Interviewer: The target is a DUF1330 domain-containing protein from Alphaproteobacteria.

Target sequence: MDGGEQQNIVWSREGWGAFKALPKDTPLHMINLIRLREQAAYPADHPKHGKGLSGWDAYRAYGTESAPIFTRVGGRQVWLGRPDLVLIGPASEQWDIAFIAEYPNADAFIEMQRDPAYQQAALNRTAAVRDSRLIRSEPLAAGGGFGMPDG

Starting binder: MPYDFDNLTPEDREPYFVQVYQKIQVAIIQDDDDDEDFDEAQDIYERLLEAARTGDTEAAQRLYERMQRLKDRLSQ

A model of the two together, with the target as the first chain:
């Protein structure tokens, strides 16, 4: 009963274990829902601490700094949206950014996580994000109707 | 040690704890064989968040030191 205090910024051991148990040789789509802080929360020993940066400023920095690594591992943003309204969901639920990132396989995602330059970029994400979802999904052929693809 | 936990609000402590925990997660991912270190890191992190929420600065200091030792061990 601590949902108001819960922050889903980084993954858990259970989530990481489940990720490793899924197929590693197939493409994956990472569905991102991001809720930004109003003000970025950099730790006191970070150069951007105390600079008055917004969550948007910090997330933009994350995007810029991570882009070379994301591209190098074969990542591609295949969908981007600005959520205007959660039409069905808890009354307090709000998202500021939604996107889908495609990776050629799970090893590509892991390689990005292990890259020291990405790790530096990701400090900006940690400072920017109040809450998030990161959902691994299997790419399927769209256009066949709701539910299962046919085409 | 540049941090004075007694003078930081819980909100000021949390970003630092998340950052340190995230660095530990990355180190453990590079060595898939050490679930005990991941369990330890996650337990320390969860207890740090509770100590920050309740203002238990003595517990927070002990847990922070333990997390730093874990990070240092994994960073060899």
């Amino acid at each position: 009963m601590d949902g108001g205090e819960q922050q889903n910024i980084v993954w858990s051991r259970e989530g990481w274990g489940a990720f490793k148990a899924l197929p590693k040789d197939t493409p994956l789509h990472m569905i991102n829902l991001i809720r930004l802080r109003e003000q970025a929360a950099y730790p006191a020993d970070h150069p951007k601490h105390g600079k008055g940066l917004s969550g948007w400023d910090a997330y933009r920095a994350y995007g810029t700094e991570s882009a070379p690594i994301f591209t190098r591992v074969g990542g591609r943003q295949v969908w981007l949206g600005r959520p205007d309204l959660v039409l069905i969901g808890p009354a307090s639920e709000q998202w500021d950014i939604a996107f889908i990132a495609e990776y050629p396989n799970a090893d590509a995602f892991i390689e990005m996580q292990r890259d020291p330059a990405y790790q530096q970029a990701a400090l900006n994400r940690t400072a920017a994000v109040r809450d998030s979802r990161l959902i691994r999904s299997e790419p399927l052929a769209a256009g066949g109707g709701f539910g299962m693809p046919d085409g | 040690m540049p941090y004075d936990f007694d003078n930081l609000t819980p909100e000021d402590r949390e970003p630092y704890f998340v950052q340190v925990y995230q660095k530990i997660q990355v180190a453990i991912i590079q060595d898939d064989d050490d679930d005990e270190d991941f369990d330890e890191a996650q337990d320390i992190y969860e207890r740090l968040l509770e100590a920050a929420r309740t203002g238990d600065t003595e517990a927070a200091q002990r847990l922070y030191e333990r997390m730093q030792r874990l990070k240092d061990r994994l960073s060899q």

Designer: All the structures and binding outcomes here are computed, and none is measured.

Interviewer: The first candidate changes the binder with P15A+I29F+R53T. What do the original residues touch?

Designer: P15 rests on target A41, while I29 lies against target W11 and W16 and hydrogen-bonds through its backbone to R114. R53 has no stable contact. The candidate ranks worse, and its position on the target cannot be predicted reliably. Phenylalanine may be too bulky beside the tryptophans, but any of the three substitutions could be responsible.

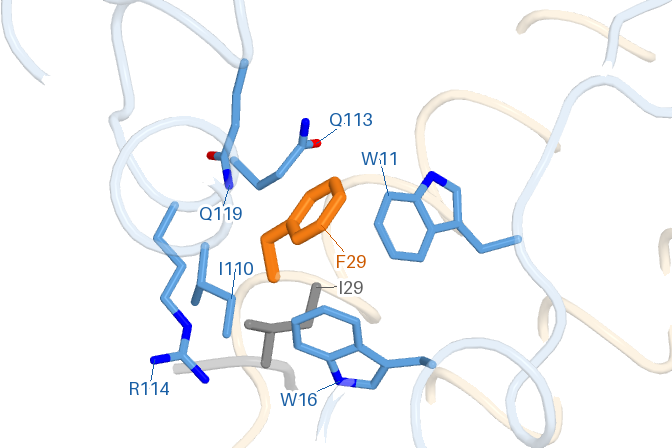
Binder substitution I29F near target W11, W16 and R114, with the old side chain gray, the new one orange and target residues blue. Here and below, any dashes link polar atoms that lie close in one sampled model; the description keeps to bonds found in a majority of the models.

Interviewer: What about P2G+Y16M?

Designer: Binder P2 has no regular partner, and Y16 lies across target P43 and D45. This pair ranks better and becomes the best design so far. M16 touches only P43, G2 stays free, and binder F38 gains contact with target W11. The aromatic ring at 16 seems dispensable, though either substitution could explain the gain.

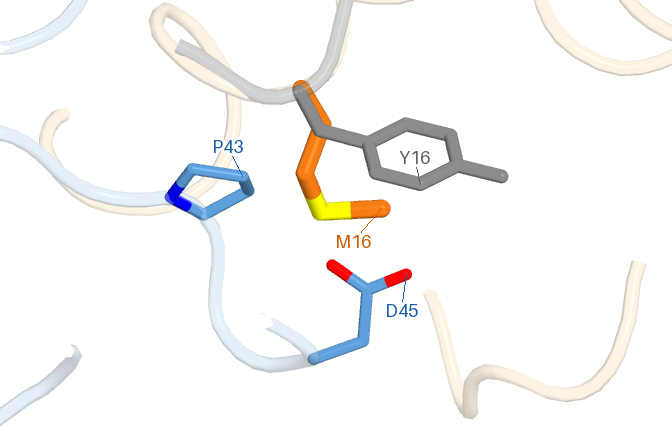
Binder Y16M beside target P43 and D45.

Interviewer: On that design, how does V18T fare?

Designer: Binder V18, on the first helix, touches target I9 and T126. The ranking is about the same, so valine stays. Threonine keeps T126 but loses I9. It has nearly valine's shape, which may be why its added polarity is tolerated.

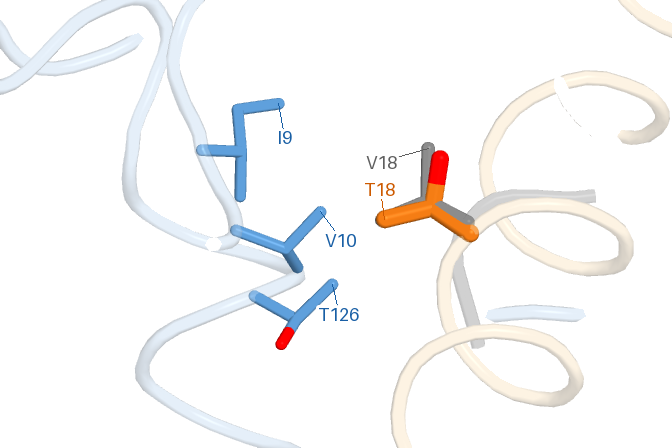
Binder V18T with target I9, V10 and T126.

Interviewer: And V26N, further along that helix?

Designer: The valine sits against target Q119. With asparagine the design ranks far better, and it takes over as the best so far. N26 still meets Q119. Binder Q22, K23 and I29 gain packing against target T126, L123 and Q113 respectively, while I29 and F38 lose W11. A small amide plausibly suits the polar glutamine and lets the helix settle differently, although no new hydrogen bond appears.

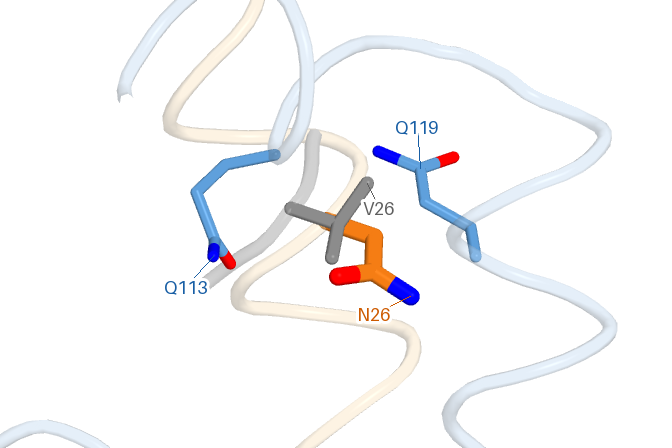
Binder V26N next to target Q113 and Q119.

Interviewer: What happens with Q19I+N26R?

Designer: Binder Q19 touches target P43, L123 and T126 and hydrogen-bonds to the L123 backbone, while N26 meets Q119. The result ranks far worse. Isoleucine keeps the packing but cannot form that bond. Arginine retains Q119 and bonds to target Q113, yet binder Q22, K23 and Q25 each lose a contact. The long arginine or the branched isoleucine may unseat the helix.

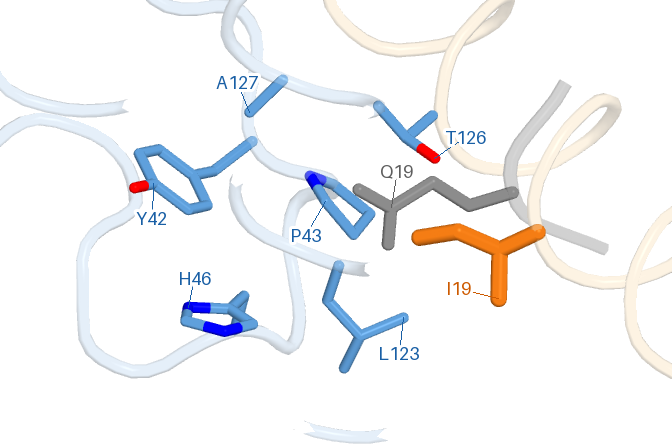
Binder Q19I among target P43, L123 and T126.

Interviewer: What does Q25I do?

Designer: Binder Q25 lies against target V10 and W11 and hydrogen-bonds to the W11 backbone. Replacing it ranks worse. Isoleucine touches both residues but has no polar group for the bond, which probably matters. Binder Q22 also loses its hold on target T126, and a new salt bridge from binder D32 to target K20 does not compensate.

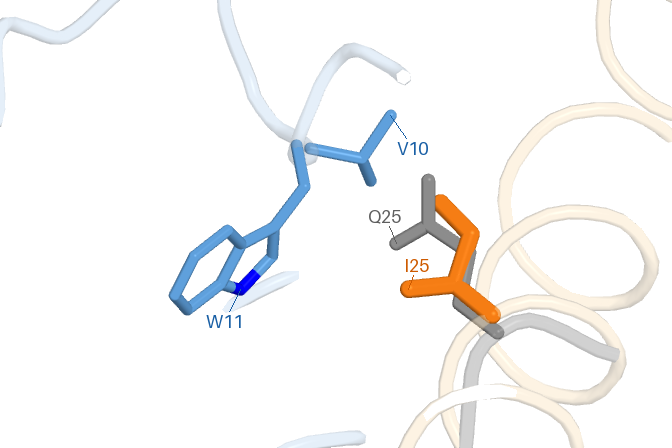
Binder Q25I against target V10 and W11.

Interviewer: How about Q42Y, on the second helix?

Designer: Binder Q42 touches target R13 and hydrogen-bonds to its backbone. Tyrosine ranks far worse. It rests on target S12 instead, without that bond, and binder Q22 and Q25 come away from target V10. The rigid ring likely fits poorly where a slender amide reaches the backbone.

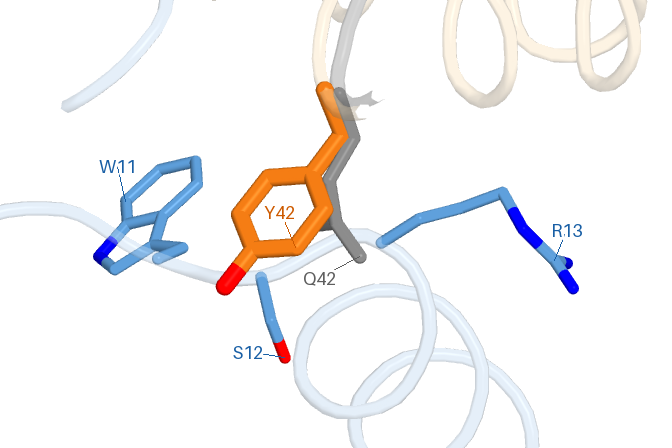
Binder Q42Y near target W11, S12 and R13.

Interviewer: And Q19M?

Designer: It replaces the binder glutamine that touches target P43, L123 and T126 and bonds to the L123 backbone. The ranking hardly moves, so Q19 remains. Methionine loses the bond but keeps the packing and adds target A127. Extra nonpolar contact may offset the loss, so the missing bond alone seems unlikely to explain Q19I+N26R.

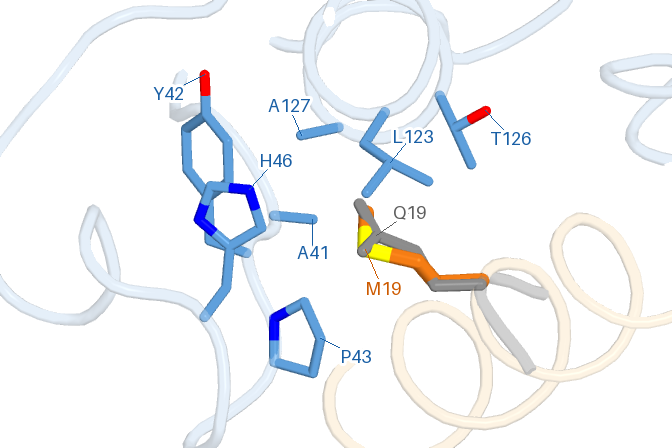
Binder Q19M with target P43, L123, T126 and A127.

Interviewer: What comes of E14K+F38T?

Designer: Binder E14 forms a salt bridge with target R37, and F38 covers target S12, R13 and W16. Together the substitutions rank worse. Lysine reverses the charge, loses the bridge and only grazes target E5 and Q7. The small threonine reaches just R13. Either loss could account for the decline.

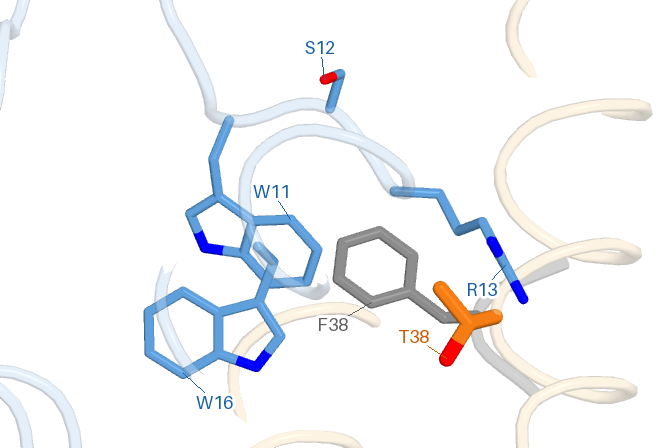
Binder F38T beside target W11, S12, R13 and W16.

Interviewer: What about M16A+V18L+Q19M?

Designer: Binder M16 touches target P43, V18 touches I9 and T126, and Q19 has its P43, L123 and T126 contacts and backbone bond. The combination ranks better and is now the best design so far. A16 only brushes P43, M19 turns toward P43 and D45, and L18 adds target V10. Binder D12 also bonds to target H49, and F38 regains W11. Leucine may fill its nonpolar site more fully while alanine makes room for methionine. Q19M alone is neutral, so the gain appears to need at least one of the others.

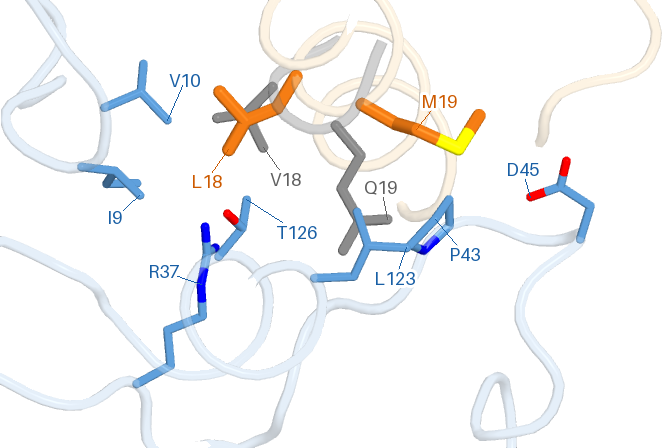
Binder V18L and Q19M with target I9, V10, P43, D45 and T126.

Interviewer: From there, how does P15E+Q25I do?

Designer: Binder P15 sits on target A41 and P43, and Q25 holds target V10 and W11. This candidate ranks worse. Glutamate keeps only A41, and isoleucine again packs without bonding to the W11 backbone. Since Q25I also lowers the earlier design's ranking, proline's own importance is uncertain.

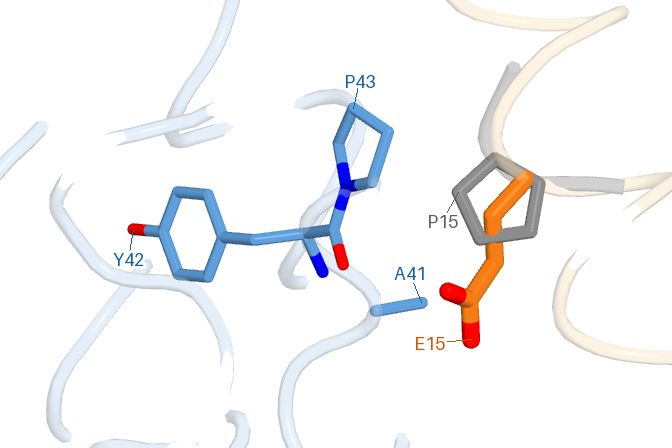
Binder P15E near target A41, Y42 and P43.

Interviewer: And Q30E+F38Y+E46I?

Designer: Binder Q30 leans on target R114, F38 contacts target W11, S12, R13 and W16, and E46 has no lasting partner. The trio ranks far worse. E30 scarcely reaches R114 or Q119, Y38 loses S12 and W16, and I46 stays free. The salt bridge from binder D35 to target K20 also goes. Tyrosine's hydroxyl may not fit this site, but its effect cannot be separated from the others.

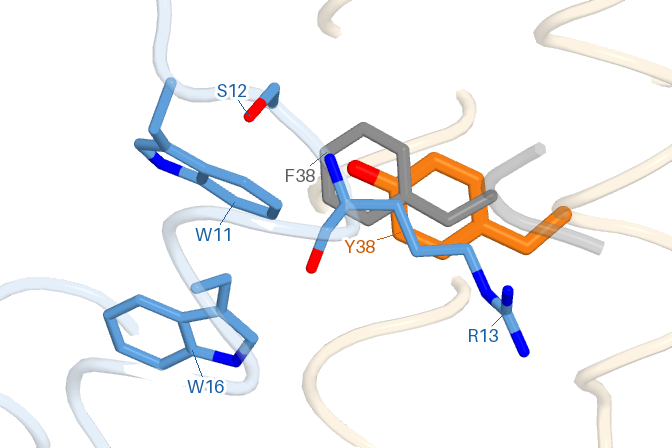
Binder F38Y with target W11, S12, R13 and W16.

Interviewer: What does Q25N+L49M give?

Designer: Binder Q25 has its usual hold on target V10 and the W11 backbone, whereas L49 makes no consistent target contact. The pair ranks worse. M49 makes none either, and N25 only skims V10 and W11. Asparagine offers the same amide on a chain one carbon shorter, probably too short for the bond.

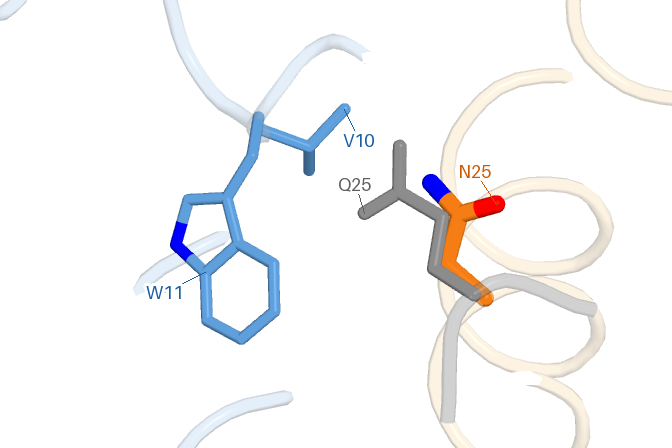
Binder Q25N beside target V10 and W11.

Interviewer: And Q25N by itself?

Designer: Only the binder glutamine at target V10 and W11 changes, and the design again ranks worse. N25 makes just a faint contact with W11, with no hydrogen bond. The shortening is enough to lower the ranking without L49M, which suggests that reach matters here.

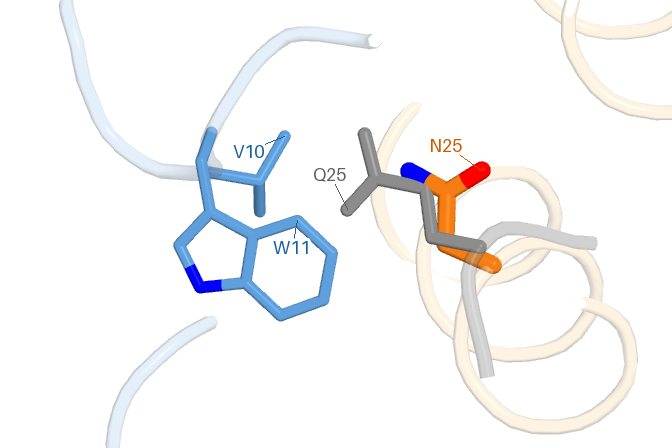
Binder Q25N alone, with target V10 and W11.

Interviewer: How does Q25D+Y45F+E50S compare?

Designer: Of these binder residues, only Q25 steadily touches the target, at V10 and W11. Here too the candidate ranks worse. F45 and S50 stay out of contact, and D25 hardly meets either target residue. Aspartate is short and cannot donate a hydrogen bond, which fits the pattern at 25, though the other substitutions may contribute.

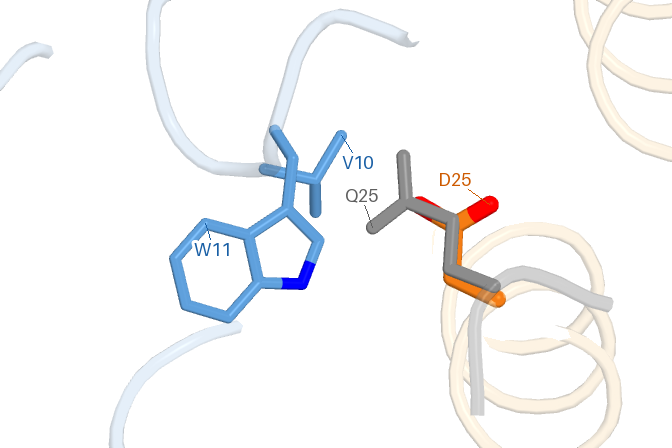
Binder Q25D near target V10 and W11.

Interviewer: What about N7E+E50A?

Designer: Neither binder N7, in the opening loop, nor E50, on the second helix, has a persistent target contact. The pair ranks better and becomes the best design so far. The new side chains also lack partners, but binder Y3 and D12 now touch target A44. Any effect is presumably indirect, perhaps through loop shape or alanine's preference for helices, and the contacts do not settle it.

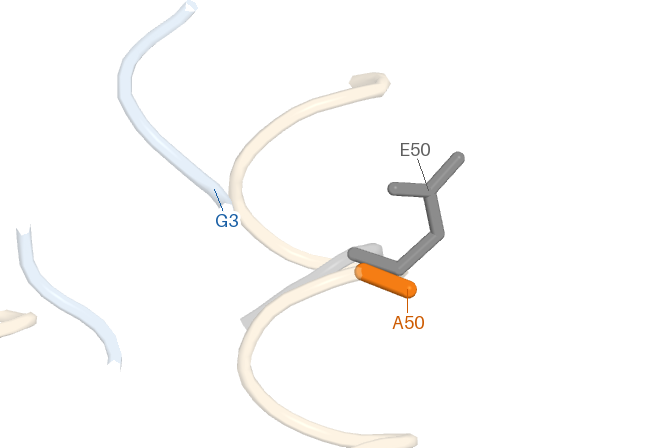
Binder E50A with target G3.

Interviewer: And G2R+Q30E+L49Q?

Designer: Binder G2 grazes target D45, Q30 rests on target R114, and L49 has no stable partner. This set ranks far worse. R2 and Q49 find no steady contact, E30 touches R114 without a salt bridge, and binder D12 loses target A44. Both candidates containing Q30E rank far worse, making it a suspect, but it never appears alone. Polar Q49 might also disturb the binder's fold.

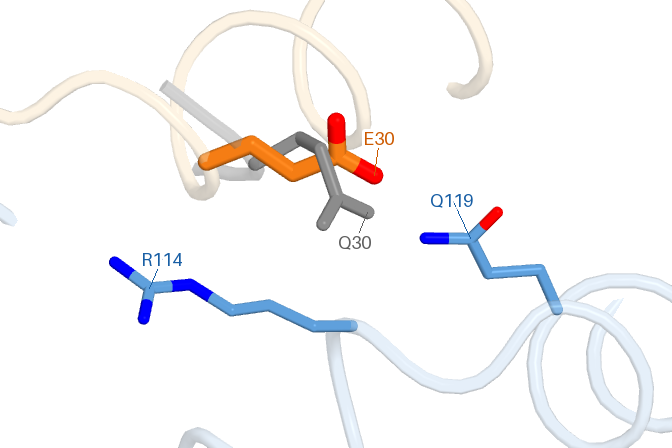
Binder Q30E near target R114 and Q119.

Interviewer: Which design is best overall?

Designer: The one that gains N7E+E50A. Relative to the start it carries P2G+N7E+Y16A+V18L+Q19M+V26N+E50A, ranks far better and has a confidently predicted interface.

Final binder: MGYDFDELTPEDREPAFLMVYQKIQNAIIQDDDDDEDFDEAQDIYERLLAAARTGDTEAAQRLYERMQRLKDRLSQ

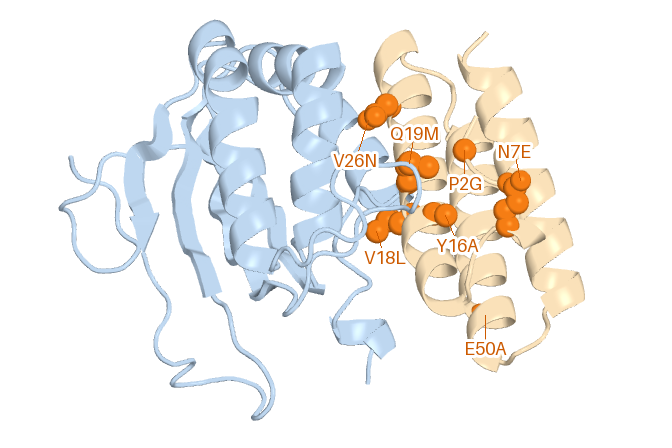
The final complex, with the target pale blue, the binder pale orange and side chains that differ from the start as orange spheres.

Interviewer: So what does this target want from a binder?

Designer: The predictions favor glutamines at binder positions 25 and 42, long enough to hydrogen-bond to the target backbone at W11 and R13. Position 26 does much better with asparagine than valine beside target Q119.

Around these, the best design uses nonpolar side chains: I29 and F38 against target W11 and W16, L18 against I9, V10 and T126, and P15 and M19 against P43. Position 19 also accepts glutamine, and 16 can be small. Polar contacts complete the modelled interface, with binder Q22 bonding to target T126, D12 to H49, D32 and D35 pairing with K20, and D39 with R13.

The predictions most clearly disfavor a shorter or nonpolar residue at 25 and tyrosine at 42. Arginine at 26, phenylalanine at 29, glutamate at 30, and threonine or tyrosine at 38 also call for caution, though each appears only alongside other substitutions.